# Mutations in a minibinder against FliT

The target is the flagellar protein FliT from Aneurinibacillus.

Target sequence: MTEEWTNQKEKLFVEFKKQTLIQLSAVREEDTWRFSQSVAACAQLIAQINQLEVQDLDGYKNTLQQIGQDIVNMRTEISNLLPAWHEKVRRKMLQEQTSRKVKNVYEEEEYIPPIFMDKRK

Starting binder sequence: KKISPKKLPIAFKFYDILSLAAPVIILIYLDDDDDEKSKKKKKKKAKKIVKKIKKQVDDMSDDVDDDDEVEEAAEEILEGIEEALKKL

Predicted complex (target, then binder):
Amino acid sequence: MTEEWTNQKEKLFVEFKKQTLIQLSAVREEDTWRFSQSVAACAQLIAQINQLEVQDLDGYKNTLQQIGQDIVNMRTEISNLLPAWHEKVRRKMLQEQTSRKVKNVYEEEEYIPPIFMDKRK
Amino acid sequence: KKISPKKLPIAFKFYDILSLAAPVIILIYLDDDDDEKSKKKKKKKAKKIVKKIKKQVDDMSDDVDDDDEVEEAAEEILEGIEEALKKL
């Protein structure tokens, strides 16, 4: 029973490391779908980890400590990269909104060809 | 497999909660503290981070009224961490 709980703890933290790596890759590739899926997967894993007993066997400390350090290192890297991607997304959404507003005004009027339209600025 | 543009801002905001929750869980479950002084510092450090998580969850609830699943998931993480910290 104690050995089974230790295996479950290791399995969950190994999977947490895996999902964190997926999340880091998604940020580097600016992959919207993989980032959002990895966020959800990590949330589910944290909920499962919270079900574990806090007391633990000392025999696995070094192995699990390395997994924990790997997760922290990757999450530091994600935190370093994410603000730039978040800003790109914000700017892209704002740029799309502005372009649509200009286009709607232009298309609503039956008027001169676009080359005579300079008032927008 | 596909994410609407509306979901990505929520994922960014939820990530702020994950960025705080991950180090706390690692402190609670993976940190090797053998003496009582180090264990007390670990618990105090974890409690400070838990306060930050509480603030982020509260701020998210105000901002994402129409996504009960995301709010519920954030609250579940916080409550689970608080319960685990009591057992520390």

All structures and binding effects described here are computed, not measured.

## Step 1: L8N+F12V

Variant L8N+F12V has much lower predicted affinity than the starting design, which remains the incumbent. Binder Leu8 originally touches target Thr32 and Val89, while binder Phe12 sits among target Phe35, Leu82, Trp85, His86 and Val89. The variant cannot be placed reliably, plausibly because it offers this patch too little hydrophobic bulk.

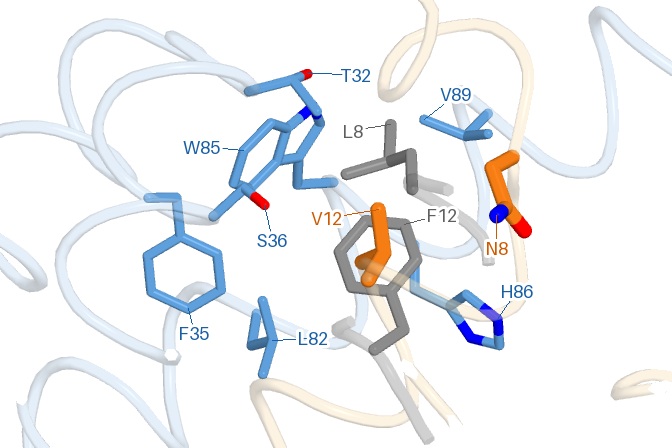
L8N+F12V (old side chains gray, new orange) near target Phe35, Trp85 and Val89 (blue). Dashes in these pictures mark polar contacts in a single prediction; a bond that most other predictions lack is treated as absent in the text.

## Step 2: I25V+Y29N

Under I25V+Y29N, predicted affinity drops sharply. Binder Val25 loses contact with target Phe13. Binder Asn29 lacks the tyrosine's packing against target Ile49, Leu52 and Val54 and its hydrogen bonds to the backbone of target Ile49, Asn50 and Leu52. The pose shifts, perhaps because the shorter side chains underfill this site. The incumbent stays.

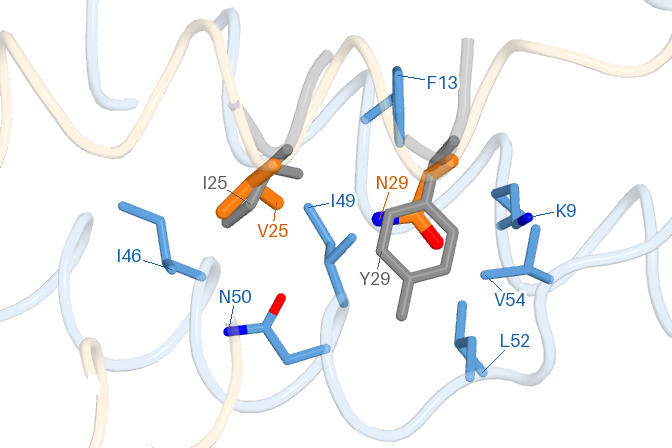
I25V+Y29N beside target Phe13, Ile49, Asn50 and Leu52.

## Step 3: Y29F+D32S+I77M

In this binder, Y29F+D32S+I77M leaves predicted binding about the same and is not adopted. Binder Phe29 forfeits the hydroxyl's hydrogen bonds but still packs against target Phe13, Ile49, Leu52 and Val54, suggesting that the ring matters more. Binder Ser32 replaces a salt bridge to target Lys61 with a hydrogen bond, and binder Met77 retains only target Ile46.

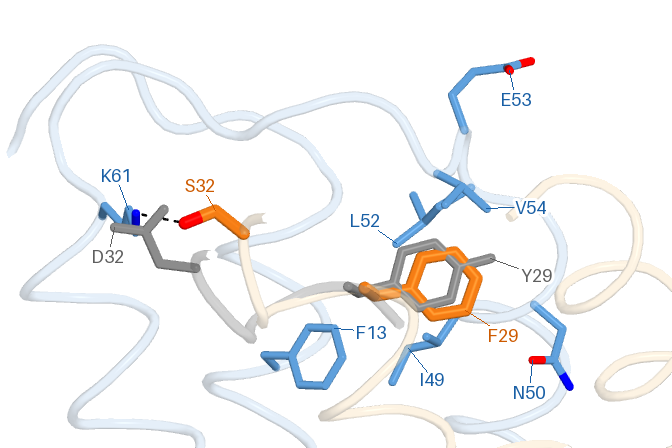
Y29F+D32S with target Phe13, Ile49, Val54 and Lys61.

## Step 4: I25A+L30Q

I25A+L30Q is flagged for a large predicted affinity loss and is dropped. In the incumbent, Ile25 covers target Phe13, Ile46 and Ile49, and binder Leu30 covers target Phe13 and Leu64. No dependable pose emerges, possibly because shortening one and making the other polar undermines the packing around Phe13.

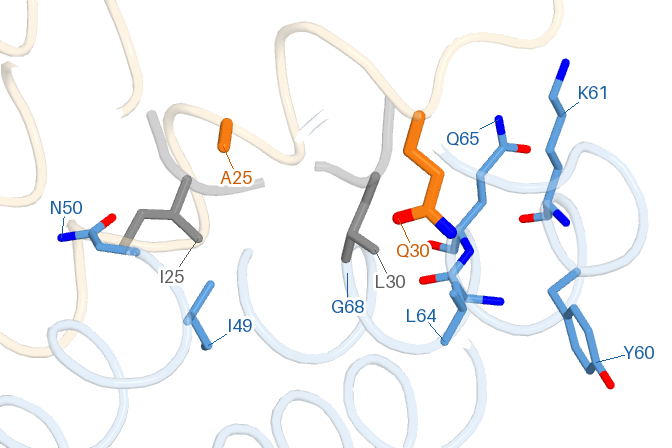
I25A+L30Q, laid onto the earlier design's pose, near target Ile49 and Leu64.

## Step 5: P9L+A11N+Y15F

According to the prediction, P9L+A11N+Y15F makes the binder better at holding the target, and the variant becomes the incumbent. Where proline touches only target Met93, binder Leu9 also reaches target His86 and Val89. Binder Asn11 trades packing against target Phe35 and Ser36 for a hydrogen bond to Ser36. Binder Phe15 keeps target Gln23, Phe35, Ile78 and Leu82, and binder Ser19 gains a hydrogen bond to target Arg75. Broader hydrophobic coverage and polar pairing may both help, but no mutation is isolated.

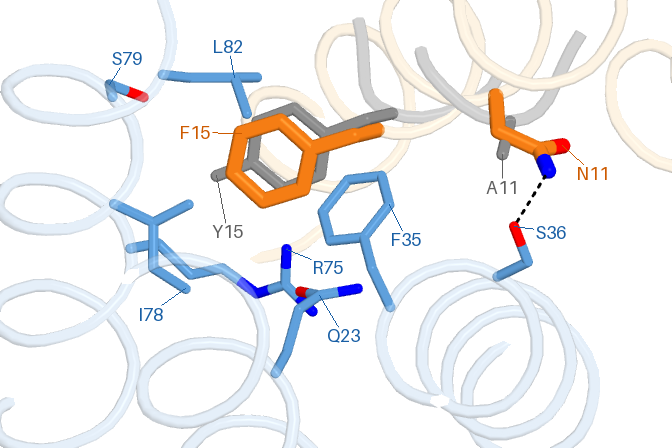
A11N+Y15F among target Gln23, Phe35, Ser36 and Leu82.

## Step 6: K1Q+S19N+G80S

When introduced into this binder, K1Q+S19N+G80S impairs predicted binding and is discarded. Binder Gln1 releases target Trp33, while binder Asn19 and Ser80 add hydrogen bonds to target Ser79 and Asn50, respectively. Binder Ile77 loses target Ile46. The added bonds may not repay the lost packing and the cost of shedding water.

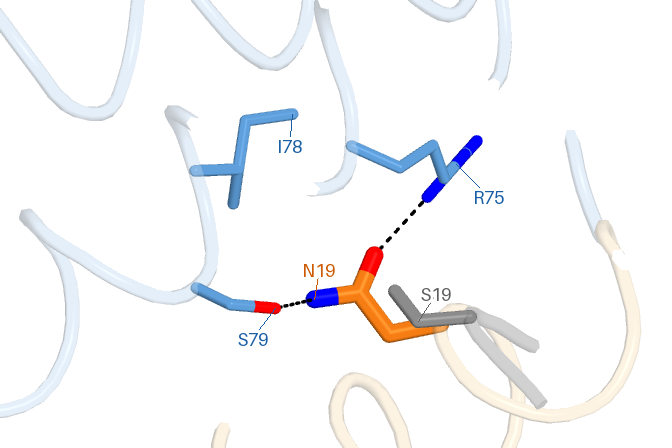
S19N beside target Arg75, Ile78 and Ser79.

## Step 7: I3K+L30A+D32Q

Variant I3K+L30A+D32Q has lower computed affinity than the incumbent, which stands. Binder Lys3 gives up target Thr32 and Trp33, binder Ala30 keeps target Phe13 and Leu64 but not Lys9, and binder Gln32 only grazes target Lys61. Thinner packing at both ends of the binder's first helix is a likely cause.

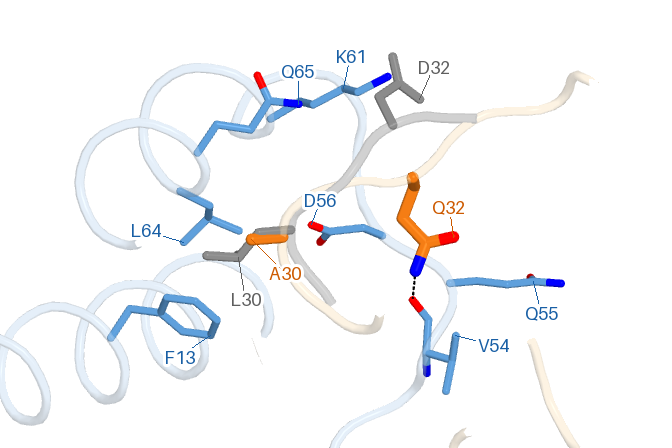
L30A+D32Q near target Phe13, Lys61 and Leu64.

## Step 8: L18A+I28G

Under L18A+I28G, modelled affinity falls steeply, and neither mutation is kept. Binder Leu18 rests against target Val39, Ala43 and Ile46, a surface that alanine hardly reaches. Binder Gly28 loses target Val54. Both mutations remove nonpolar bulk, and glycine may also loosen the helix.

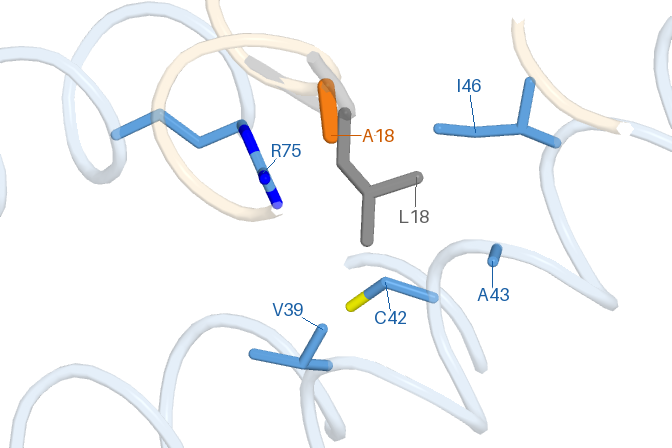
L18A facing target Val39, Ala43 and Ile46.

## Step 9: I3Q+D32N+I77M

In this binder, I3Q+D32N+I77M greatly reduces predicted binding and is rejected. Binder Gln3 merely brushes target Thr32 and Trp33, binder Asn32 leaves target Lys61, and binder Met77 loses target Ala43. Binder Ser19 no longer bonds to target Arg75. I77M is tolerated in step 3, so the other mutations or the combination may be responsible.

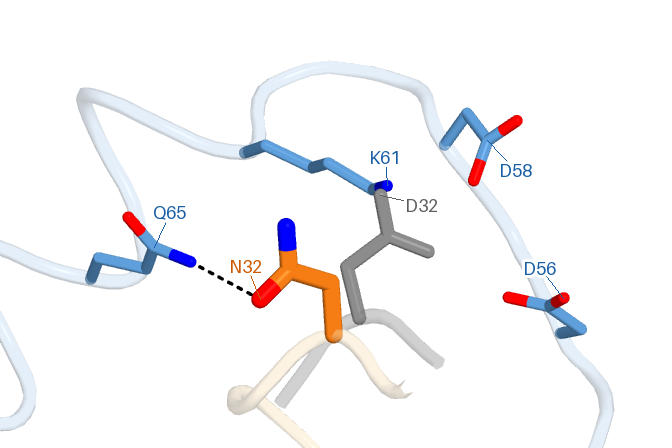
D32N near target Asp56, Lys61 and Gln65.

## Step 10: A21L+I28V

A21L+I28V carries a large predicted affinity loss, leaving the incumbent in place. Binder Leu21 packs more fully against target Ile46 than alanine does, but binder Val28 scarcely reaches target Val54, which binder Lys87 also loses. These modest changes do not clearly explain so large a drop.

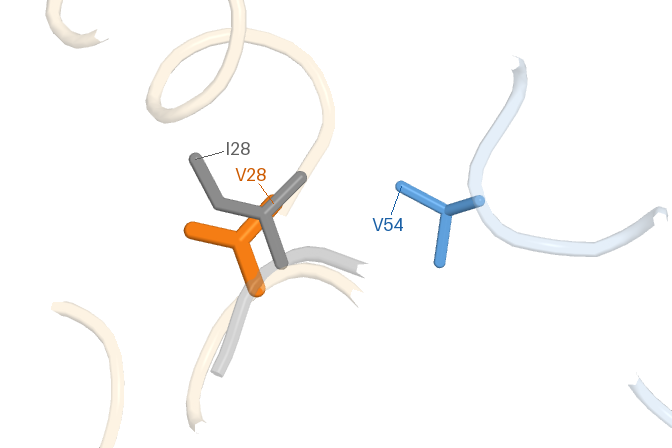
I28V beside target Val54.

## Step 11: I25L+D33S

According to the prediction, I25L+D33S makes the binder about as good at holding the target, and it is not carried forward. Binder Leu25 keeps target Phe13, Ile46 and Ile49, though not Phe16, suggesting that an equally large aliphatic side chain suffices. Binder position 33 goes from no lasting contact to skimming target Asp56.

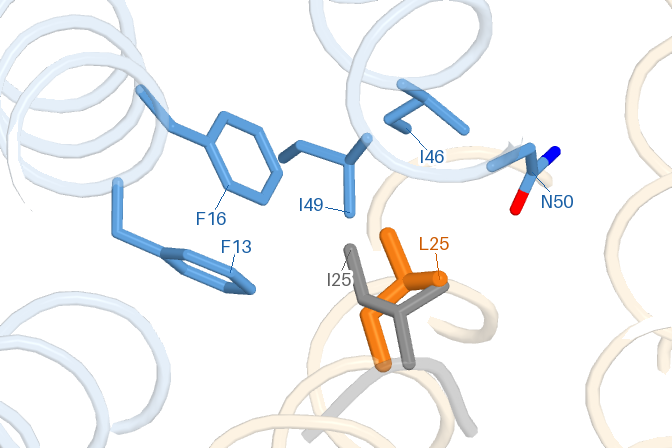
I25L among target Phe13, Phe16, Ile46 and Ile49.

## Step 12: A21G+I25V

When introduced into this binder, A21G+I25V severely impairs predicted binding and is dropped. Binder Ala21 lightly touches target Ile46, whereas binder Ile25 spans target Phe13, Phe16, Ile46 and Ile49. The variant has no trustworthy pose. Valine may underfill the site, and glycine may destabilize the helix.

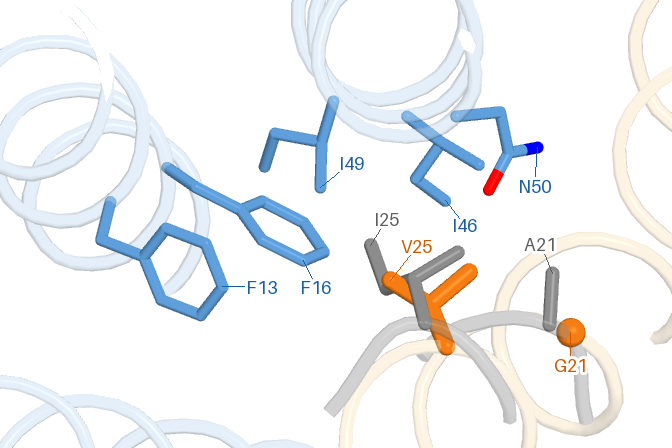
A21G+I25V near target Phe13, Phe16, Ile46 and Ile49.

## Step 13: A22V+I25K+D33E

Variant A22V+I25K+D33E has far lower predicted affinity, so the incumbent remains. Binder Val22 still meets target Phe16, and binder position 33 still makes no lasting contact. Binder Lys25, however, abandons the isoleucine's hydrophobic partners for target Asn50, probably because a charge is costly to bury among them.

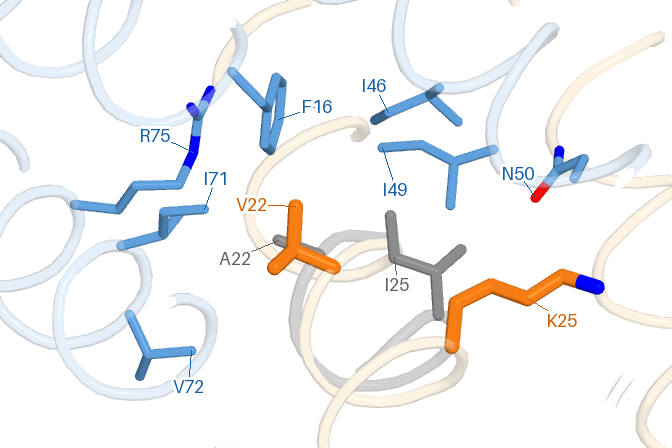
A22V+I25K with target Phe16, Ile46, Ile49 and Asn50.

## Step 14: K1N+K2P

Under K1N+K2P, predicted affinity goes up, and the variant becomes the incumbent. Binder Asn1 loses the lysine's contact with target Trp33, and binder position 2 engages the target neither before nor after. Elsewhere, binder Ile77 regains a backbone hydrogen bond with target Asn50. The contacts at the mutated positions do not explain the gain.

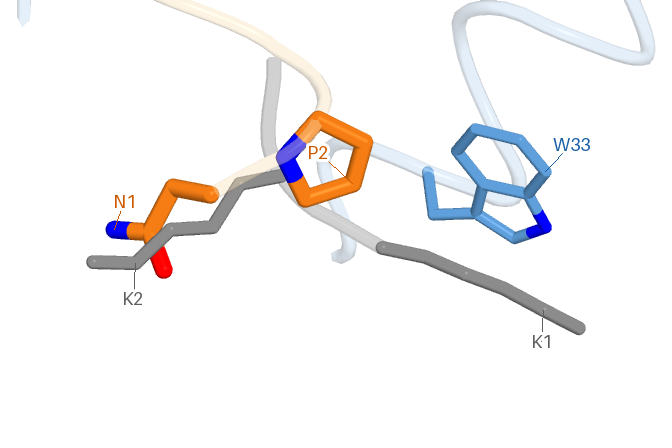
K1N+K2P near target Trp33, with the old binder laid onto the new pose.

## Step 15: L8I+L30Y

In this binder, L8I+L30Y strongly reduces computed binding and is discarded. Binder Ile8 keeps target Thr32 and Val89 but loses Phe35 and Trp85, perhaps because it branches closer to the backbone. Binder Tyr30 adds target Lys9 and Leu57, yet binder Ile25 loses target Phe16 and Ile49, hinting that the ring disturbs neighboring packing.

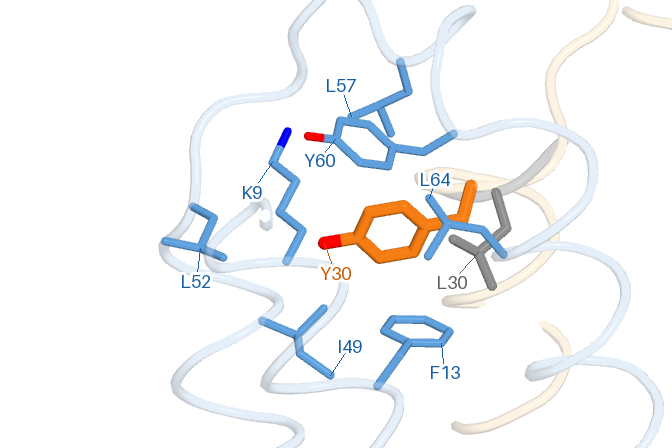
L30Y among target Lys9, Phe13, Leu57 and Leu64.

## Step 16: L18Q+S19N

L18Q+S19N is flagged for a steep predicted affinity loss and is not retained. Binder Gln18 exchanges packing against target Val39 and Cys42 for hydrogen bonds to the Val39 backbone and target Arg75. Binder Asn19 adds a bond to target Ser79. These bonds may not offset placing an amide on a largely nonpolar surface.

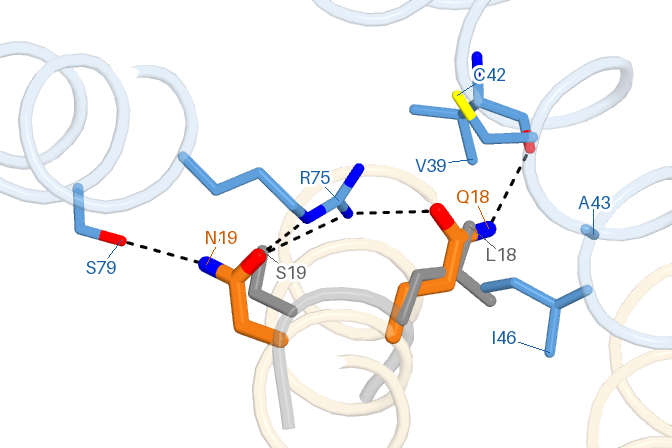
L18Q+S19N facing target Val39, Cys42, Arg75 and Ser79.

## Step 17: I3V+L18Q+L30F

According to the prediction, I3V+L18Q+L30F makes the binder worse at holding the target, and the incumbent stays. Binder Val3 retains target Trp33, and binder Phe30 adds target Gln65. Binder Gln18 bonds as in step 16 but keeps target Cys42. Target Phe16 loses binder Ala22 and Ile25. The milder loss than in step 16 suggests that the accompanying mutations also matter.

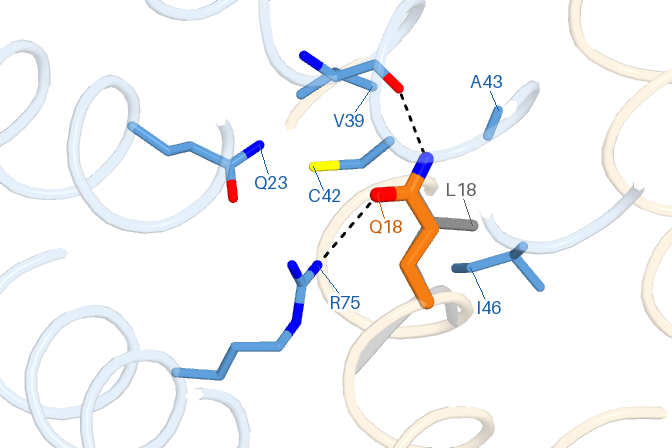
L18Q beside target Val39, Cys42, Ile46 and Arg75.

## Step 18: L8M+F12N+L18W

When introduced into this binder, L8M+F12N+L18W greatly impairs predicted binding and is rejected. No reliable complex results. Binder Asn12 removes the ring that lies against target Phe35 and Trp85, and binder Trp18 may be too bulky for the leucine's place beside target Cys42 and Ala43.

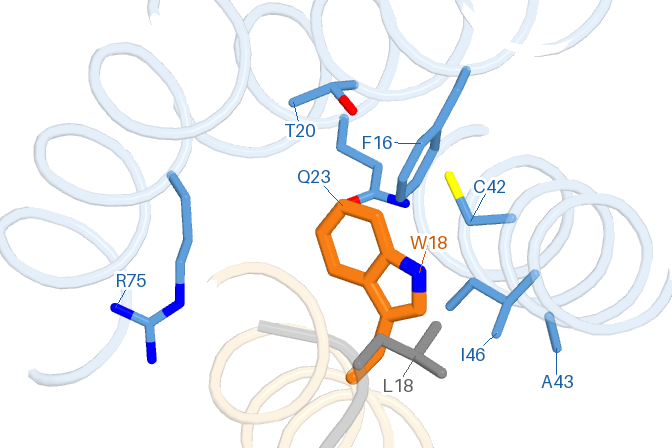
L18W near target Phe16, Cys42, Ala43 and Arg75.

## Step 19: S19N+Y29E

Variant S19N+Y29E has much lower predicted affinity than the incumbent and is dropped. At binder position 19, the hydrogen bond moves from target Arg75 to Ser79. Binder Glu29 forms a salt bridge with target Lys9 and keeps Phe13, but loses Ile49, Asn50, Leu52 and Val54. The charge pair apparently cannot replace aromatic packing.

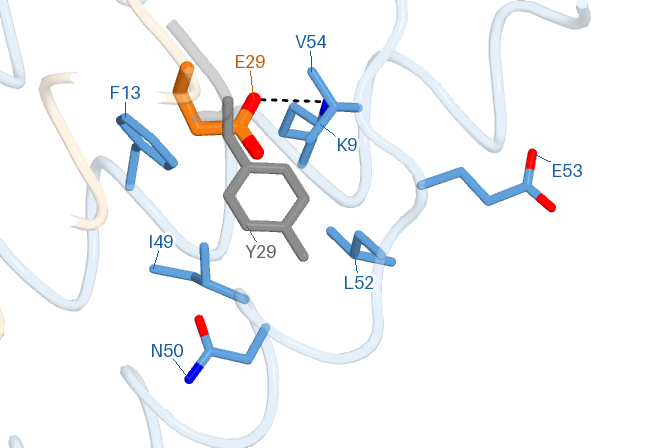
Y29E with target Lys9, Phe13, Ile49 and Val54.

## Final design: K1N+K2P+P9L+A11N+Y15F

The best design combines steps 5 and 14. It has a confidently modelled interface and is predicted to bind far better than the starting design.

Final binder sequence: NPISPKKLLINFKFFDILSLAAPVIILIYLDDDDDEKSKKKKKKKAKKIVKKIKKQVDDMSDDVDDDDEVEEAAEEILEGIEEALKKL

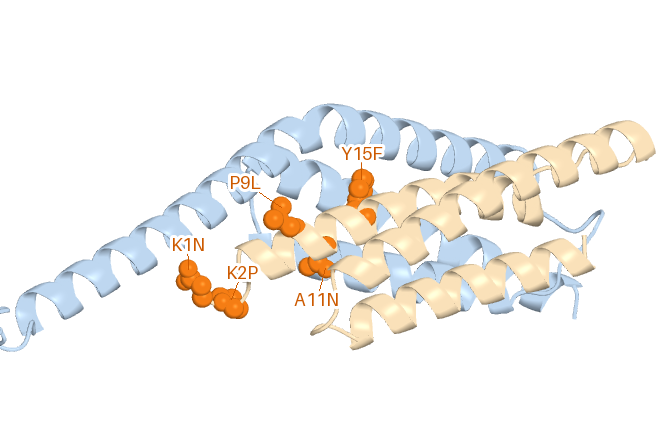
The final complex, with the target pale blue, the binder pale orange and the mutated side chains as orange spheres.

## What FliT wants from a binder

The predictions favor a long helix with a continuous hydrophobic face, although mutations come in groups and individual preferences are inferred. Aromatic binder Phe12 and Phe15, supported by Leu8 and Leu9, cover the region around target Phe35, Leu82 and Val89. Centrally, binder Phe14 and Leu18 meet target Val39 and Ala43. Around target Phe13, the favored binder residues are isoleucine or leucine at 25, tyrosine or phenylalanine at 29, and leucine at 30. Binder Ile3 and Ile28 cover target Trp33 and Val54, respectively. Small polar side chains fit where they have partners: binder Asn11 with target Ser36, and binder Ser19 with target Arg75.

The predictions disfavor variants that shrink the hydrophobic anchors, make them polar or charged, enlarge binder positions 18 or 30, or put glycine in the first helix. Extra hydrogen bonds or salt bridges are not expected to compensate for losing the central packing.